# Mutating a nanobody against an alpha/beta hydrolase family protein

Target, an alpha/beta hydrolase family protein: MTTFALIHGGGGSGWDFHLLVPELAARGHDAVAPDLPITDPAAGLDSFAETVLDALGDRTDVAVVGHSYGGFTAPLVAAKVRARLLVYLAGMIPAPGEPPGQWWGNTGFASPAGLNDLETYFNDVPPELARECQARGREQASREGGEPWPLPAHPDVPTRVLLCRDDRFFTRDFQRRVARERLGLEPDEIDGSHCVALSRPAELADRLISYL

Starting nanobody, numbered sequentially along the chain: QVQLVETGGGLVQAGGSLRLSCAASGRTGSIDAIAWFRQAPGTEREFVALIKASGDTKYADSVKGRFVISRDNDKNMAYLQMNSLKSEDTAIYYCGANQPPFYRNYDSERGYDYWGQGTQVTVSS

Modelled complex:
């Protein structure tokens, strides 16, 4: 039994994985999906990683999944617990010394023009579920955006990049380029929007387990 | 990574109008929201209006119906049309820009990564 550490994106919470957790459990795998302390102005990536480590407790067979902005936290956790697997799920791939706030410009990210949040992040999510996710959003008040990313290199952990084929926030071509440039990896692909854990939790669970 | 320059401030009589401009340069493709904040002497910066890359807008209650924010992504410009100006609108007006996390408090200056130098608006009675 592997424990999945599920790390939410910017403004999110562990609720973002509430449909994925049962699917992993149905397949015999434990999961933790803590709420990162993003509303605390004193919190940074160190606090985020510590929150995940506390939720993991004494678990030793760990796979770490970083969704979106969770990609800045996931490799820190993976290094510390010596995870068997690190997955960037539509994830932002960090670079040593690069503050997360500079990631957008440094990767050449282009904001989707003319799309609202439902069209951008939730394009395959049932509308009632998408609105609930939006209503649960939390202020990203924490300090990590201005702080140099703290690892000197990507951790030596088996790593997968999993892009969502219909993601309108991080387009397929953008994610492929960043993964190649920063990790030298070809992404795997899954059908779905940026928020695939809400739209296709069973398919996502199957894919994540296939990497073990 | 982004530089912002405000123009269009000045002296205007109560009831008059001004149009502020915010010119963005640098790596502007990453900008999500552009916002106007203002600061009168002895106060903290207060939110005025924002516009997202989507076109969605939000206004402070004190300016609703009088101010209109707009954006020209091709020119990397945002505009604040200020009508029916009152003496309490006197302030330095700052343009801010951010980059997108999933969720931010767009009403707070903490939600913005880049700032202009400000432009003075003075409304005489």
């Amino acid at each position: 039994m592997t424990t999945f550490a599920l790390i939410h994106g910017g403004g999110g919470s562990g609720w973002d994985f509430h449909l994925l957790v049962p699917e992993l459990a149905a397949r015999g795998h434990d999961a933790v999906a803590p709420d990162l302390p993003i509303t605390d102005p004193a919190a940074g990536l160190d606090s985020f990683a510590e929150t995940v480590l506390d939720a993991l407790g004494d678990r030793t067979d760990v796979a770490v999944v970083g969704h979106s902005y969770g990609g800045f936290t996931a490799p820190l956790v993976a290094a510390k617990v010596r995870a068997r697997l690190l997955v960037y799920l539509a994830g932002m791939i960090p670079a040593p010394g690069e503050p997360p706030g500079q990631w957008w410009g440094n990767t050449g990210f282009a904001s989707p023009a003319g799309l609202n949040d439902l069209e951008t992040y939730f394009n395959d999510v049932p509308p009632e579920l998408a609105r609930e996710c939006q209503a649960r959003g939390r202020e990203q008040a924490s300090r990590e955006g201005g702080e140099p990313w703290p690892l000197p290199a990507h951790p030596d952990v088996p790593t997968r990049v999993l892009l969502c084929r219909d993601d309108r926030f991080f387009t397929r071509d953008f994610q492929r380029r960043v993964a190649r440039e920063r990790l030298g990896l070809e992404p795997d692909e899954i059908d779905g929007s940026h928020c695939v854990a809400l739209s296709r939790p069973a398919e996502l669970a199957d894919r994540l387990i296939s990497y073990l | 990574q982004v530089q912002l320059v405000e123009t269009g401030g000045g002296l205007v009589q109560a009831g008059g109008s001004l149009r502020l401009s915010c010119a963005a340069s640098g790596r502007t493709g990453s900008i999500d929201a552009i916002a106007w904040f203002r600061q009168a002497p002895g106060t903290e910066r207060e939110f005025v209006a924002l516009i997202k890359a989507s076109g969605d807008t939000k206004y402070a209650d004190s300016v609703k119906g009088r101010f209109v924010i707009s954006r020209d992504n091709d020119k990397n410009m945002a505009y604040l049309q200020m009508n029916s100006l009152k003496s309490e609108d006197t302030a330095i007006y700052y343009c801010g820009a951010n980059q997108p996390p999933f969720y931010r408090n767009y009403d707070s200056e903490r939600g913005y990564d880049y700032w202009g130098q400000g432009t003075q608006v003075t409304v005489s009675s």

All structures and binding effects described here are computed estimates that would need confirming by experiment.

## 1. Positions 101 and 103

Applied to the starting design, our first parent, P to F at position 101 with Y to Q at position 103 is predicted to disfavor binding. Both mutations lie in CDR3. The proline only grazes target W104 and Y121, whereas phenylalanine reaches target G10, Y69 and Q140. Glutamine keeps the tyrosine's contact with target G137 and hydrogen-bonds to the C133 backbone, but gives up G11, R138 and E139. Those losses may outweigh the gains, though neither mutation is isolated.

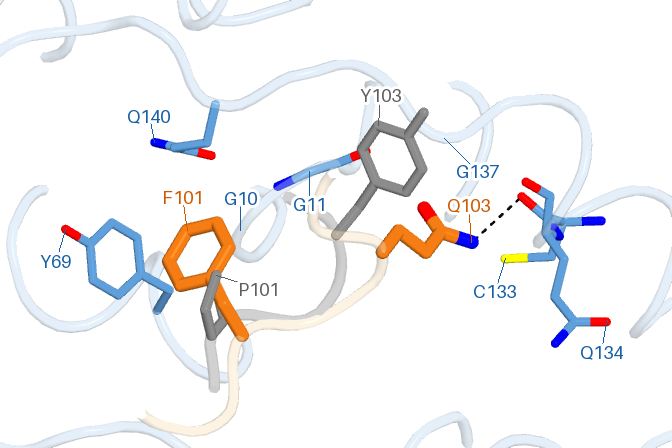
P to F at 101 and Y to Q at 103 near target G10, Y69, C133 and Q140, with old side chains gray, new ones orange and target residues blue. These views use one predicted model apiece and draw its polar contacts as dashes; the text follows the consensus of the predictions, so the two can differ.

## 2. Position 106

For Y to L at position 106, the predicted binding outlook is negative. Neither residue at this CDR3 position holds a steady contact with the target, yet binder Y103 loses touch with target G137. The tyrosine at 106 may therefore help shape the loop.

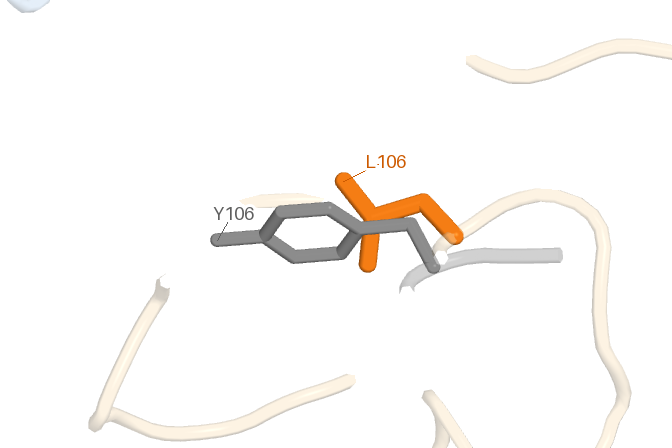
Y to L at 106, with no target residue close enough to draw.

## 3. Position 101

Should the binder carry P to I at position 101, its affinity is expected to fall. Isoleucine replaces the proline's glancing contacts by settling against target G10 and Q140, while neighboring binder F102 leaves target G10 for F122. A new contact may thus come at a neighbor's expense.

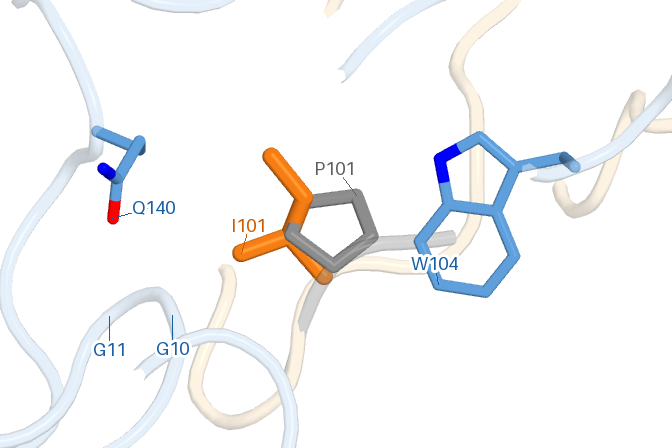
P to I at 101, with target G10, G11, W104 and Q140.

## 4. Positions 29 and 30

Applied to the parent, G to Y at position 29 with S to W at position 30 is predicted to disfavor binding strongly. In the parent, both CDR1 residues hydrogen-bond through their backbones to target S111. The candidate cannot be placed reliably on the target, so its contacts are unknown. Two large rings may obstruct the close approach that those bonds require.

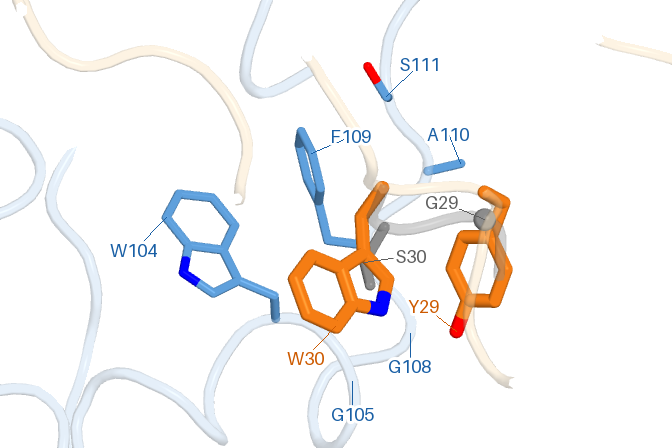
G to Y at 29 and S to W at 30, with target W104, F109 and S111.

## 5. Position 52

For K to H at position 52, the computed outlook is strongly negative. This CDR2 lysine forms a salt bridge with target D117, and with histidine no dependable binding arrangement emerges. Histidine is shorter and mostly uncharged at neutral pH, which suggests that the charge pair is an important anchor.

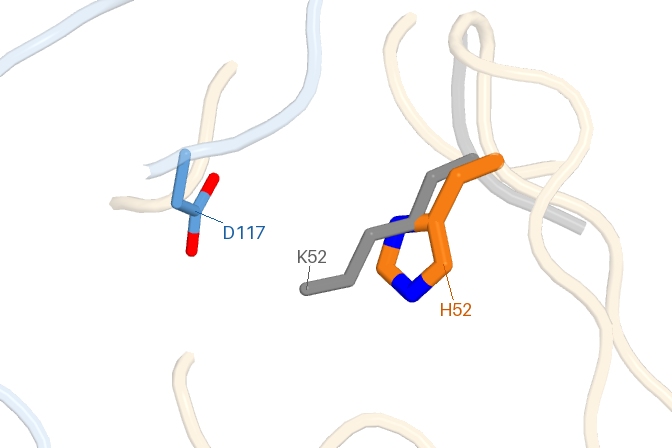
K to H at 52, with target D117.

## 6. Positions 30 and 99

Should the binder carry S to A at position 30 and Q to N at position 99, its predicted affinity rises. Alanine keeps the backbone hydrogen bond to target S111 and adds contact with W104. In CDR3, asparagine rests against target W104 as glutamine does, but also hydrogen-bonds to the backbone of target G101. Being one carbon shorter may position its amide better, although this pair alone cannot assign the credit. The candidate becomes the parent.

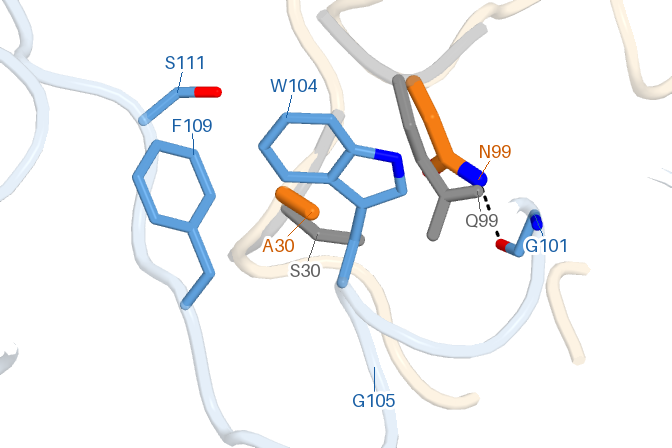
S to A at 30 and Q to N at 99, with target G101, W104 and S111.

## 7. Positions 99 and 100

Applied to the new parent, N to V at position 99 with P to Q at position 100 strongly disfavors modelled binding. Valine cannot make the side-chain hydrogen bond to target G101 and only brushes W104. The proline nestles against target W104, F109 and F169, whereas glutamine merely skims G101 and W104. Binder Q1 also loses contact with target Q102. Removing a polar bond and a compact aromatic contact together plausibly explains the large drop.

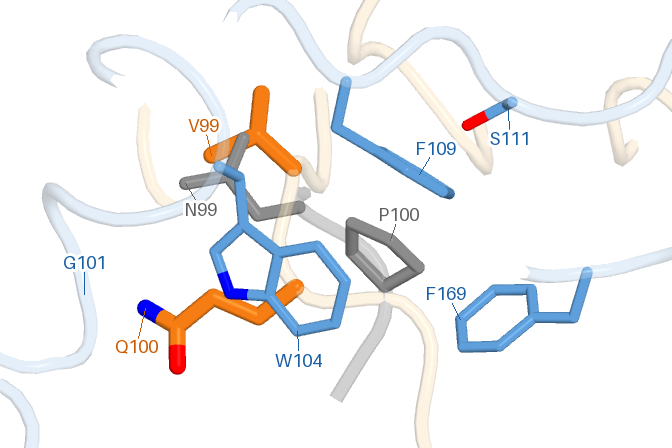
N to V at 99 and P to Q at 100, with target G101, W104, F109 and F169.

## 8. Positions 103 and 110

For Y to E at position 103 with R to I at position 110, the predicted outlook is strongly negative. In the parent's CDR3, Y103 lies against target G11, Q134 and G137, and R110 forms a salt bridge with target E139. The candidate yields no trustworthy complex. It removes that glutamate's positive partner and adds a negative charge nearby, either of which could be harmful.

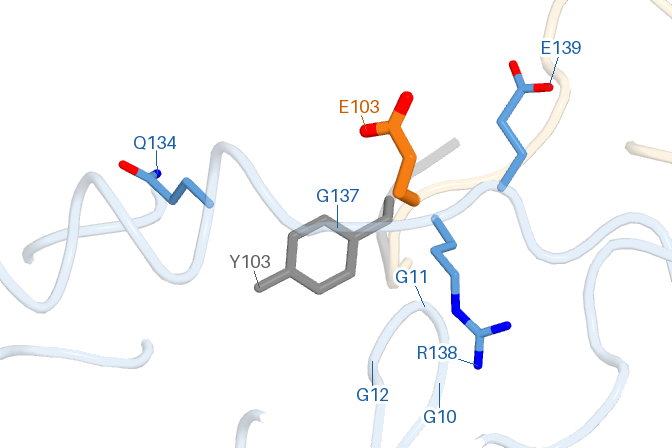
Y to E at 103, with target G11, Q134, G137 and E139.

## 9. Positions 29 and 102

Should the binder carry G to Y at position 29 and F to W at position 102, its affinity is expected to fall. Tyrosine retains the backbone bond to target S111 and spreads over G108, F109 and A110. In CDR3, tryptophan trades target G10 and Y121 for Y69, W104 and Q140. These contacts do not explain the decline: touching more of the target need not mean fitting it better.

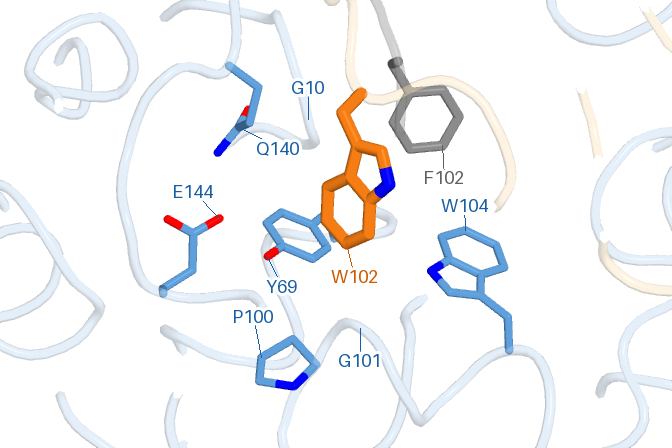
F to W at 102, with target G10, Y69, W104 and Q140.

## 10. Position 99

Applied to the parent, N to L at position 99 is predicted to disfavor binding strongly. Leucine loses both the hydrogen bond to target G101 and the contact with W104, leaving only a faint touch on G101. Because the two side chains branch alike, the result points to a need for the polar amide.

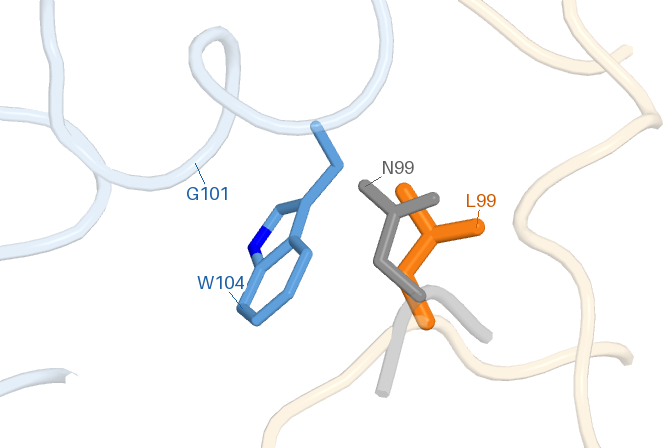
N to L at 99, with target G101 and W104.

## 11. Positions 101 and 103

For P to I at position 101 with Y to G at position 103, the computed outlook is positive. The proline has no steady target contact in this parent, whereas isoleucine meets target Y69, W104 and Q140. Glycine surrenders the tyrosine's contacts but forms a backbone-to-backbone hydrogen bond with target Q140. Nearby, binder F102 gains packing and a backbone bond with target G11, and binder N105 reaches target E139.

Isoleucine alone is unfavorable in candidate 3, so removing the tyrosine may let the loop settle in a way that accommodates it, although the parents differ too. Both mutations are carried forward.

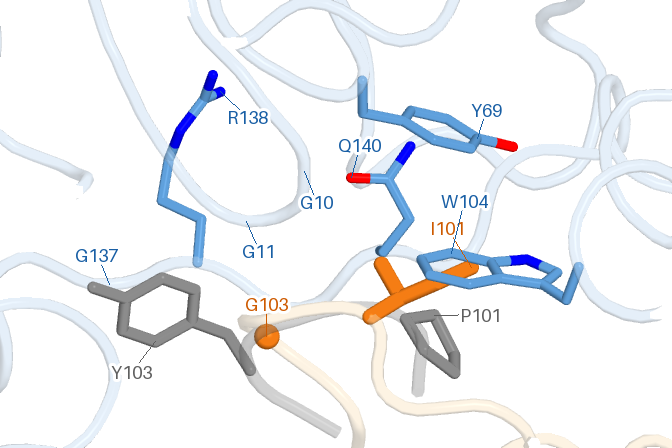
P to I at 101 and Y to G at 103, with target G11, Y69, W104 and Q140.

## 12. Position 29

Should the binder carry G to S at position 29, its predicted affinity rises. Serine preserves the backbone pairing with target S111, adds a hydrogen bond to the F109 backbone and touches A110. A small polar side chain seems well suited to the accessible backbone of this target loop. This candidate becomes the parent.

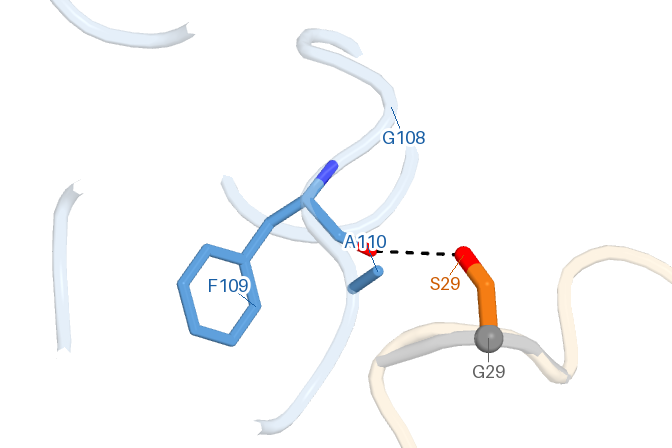
G to S at 29, with target G108, F109 and A110.

## 13. Position 30

Applied to the parent, A to S at position 30 is predicted to be binding-neutral. Both residues sit against target W104 and F109 and bond through their backbones to F109 and S111. This reversal suggests that the gain in candidate 6 owes more to position 99, though the background has since changed. The parent keeps alanine.

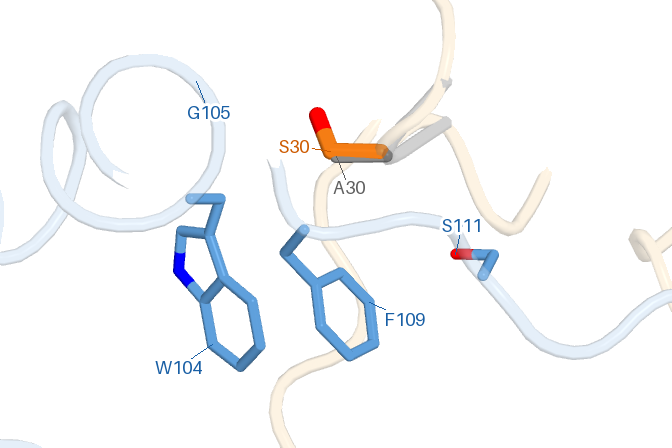
A to S at 30, with target W104, F109 and S111.

## 14. Positions 29 and 30

For S to Y at position 29 with A to K at position 30, the modelled outlook is strongly negative. The parent's small residues hug target F109, A110 and S111, while the candidate finds no reliable placement. Tyrosine at 29 still permits a defined complex in candidate 9, so bulk at 30, shared with candidate 4, is the likelier problem, although it is not tested alone.

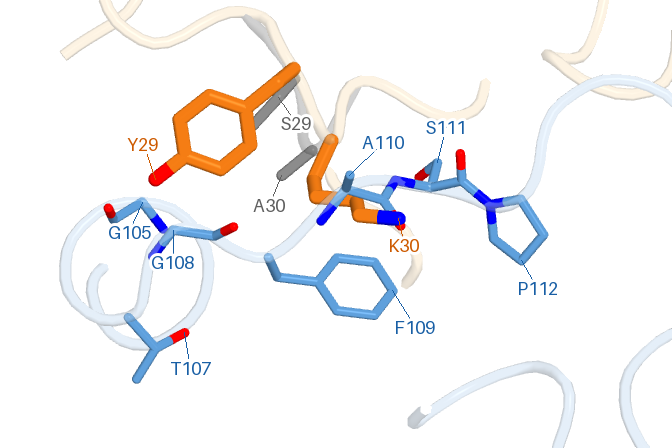
S to Y at 29 and A to K at 30, laid onto the parent's pose, with target F109, A110 and S111.

## 15. Position 99

Should the binder carry N to A at position 99, its affinity is expected to fall. Alanine still touches target W104 but loses the hydrogen bond to G101, supporting a role for that bond. The penalty is milder than for leucine, perhaps because the W104 contact survives.

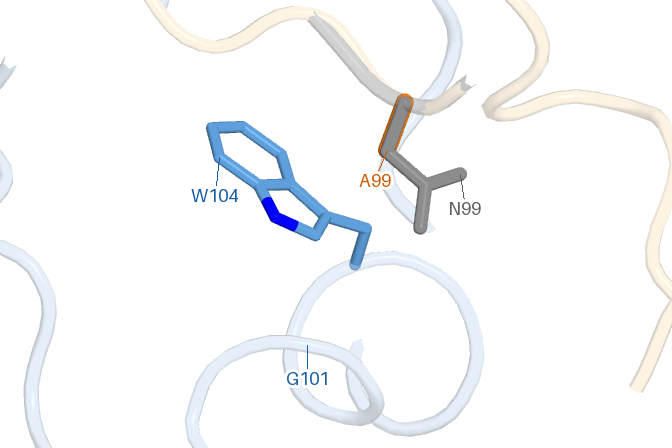
N to A at 99, with target G101 and W104.

## 16. Position 102

Applied to the parent, F to R at position 102 is predicted to favor binding. Arginine keeps the backbone bond to target G11 and the contact with Y121, while exchanging packing against G10 and G11 for F122. No salt bridge appears. Its long chain and flat, positive tip may suit these aromatic rings, possibly through cation–π attraction. The mutation is carried forward.

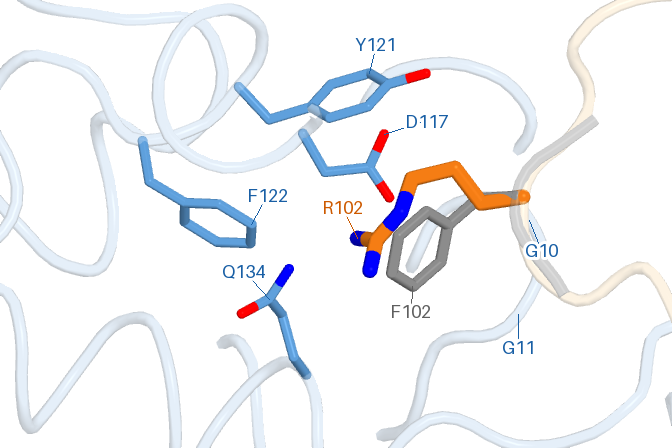
F to R at 102, with target G10, G11, Y121 and F122.

## 17. Position 101

For I to V at position 101, the predicted outlook is neutral. Valine keeps the contacts with target Y69 and Q140 and also touches W104. Either branched hydrophobic side chain appears adequate here, and the parent retains isoleucine.

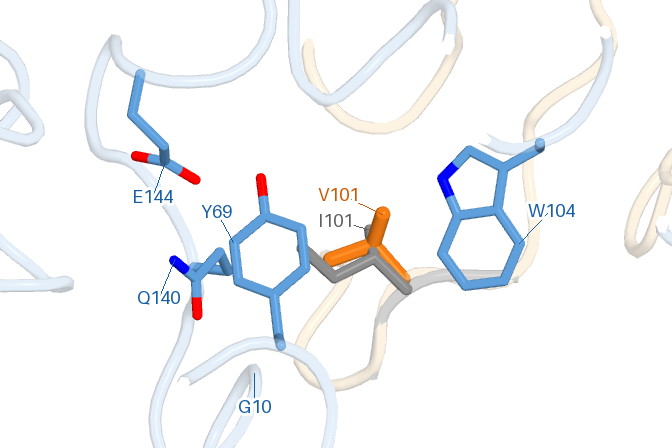
I to V at 101, with target Y69, W104 and Q140.

## What this target wants from a binder

The best design is candidate 16, predicted to bind far better than the start and modelled with a confident interface. It carries G to S at 29, S to A at 30, Q to N at 99, P to I at 101, F to R at 102 and Y to G at 103.

Its sequence: QVQLVETGGGLVQAGGSLRLSCAASGRTSAIDAIAWFRQAPGTEREFVALIKASGDTKYADSVKGRFVISRDNDKNMAYLQMNSLKSEDTAIYYCGANNPIRGRNYDSERGYDYWGQGTQVTVSS

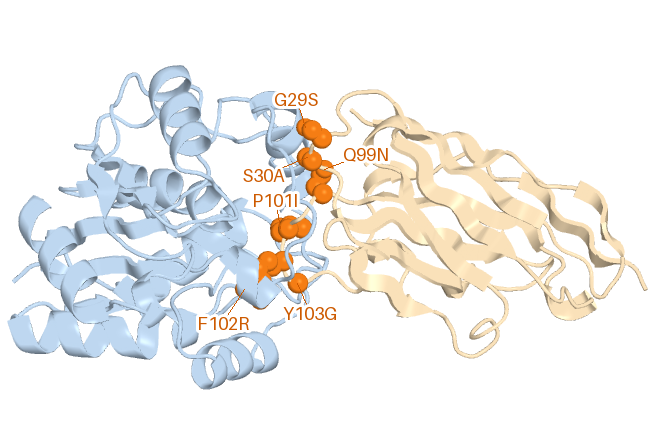
The final complex, with the target pale blue, the binder pale orange and side chains that differ from the start as orange spheres.

In CDR1, the predictions favor small residues that let the backbone lie along target F109 to S111: serine at 29, and alanine or serine at 30. Binder I31 extends that backbone bonding, while binder Q1 and R27 hydrogen-bond to target N106. In CDR2, they favor lysine at 52 opposite target D117, beside the backbone bond from binder A53 to target G114.

In CDR3, they favor asparagine at 99 to reach the backbone of target G101, and retaining proline at 100 against target W104, F109 and F169. Isoleucine or valine suits 101 when accompanied by glycine at 103, and arginine suits 102 beside target Y121 and F122. Binder R110, paired with target E139, looks worth keeping, though it and P100 are changed only alongside other mutations. Tyrosine is preferred to leucine at 106 despite making no steady target contact.

The predictions argue against bulky pairs at 29 and 30, nonpolar replacements at 99 and mutations that remove either salt bridge. Overall, they favor a close backbone fit and well-placed hydrogen bonds over added aromatic bulk.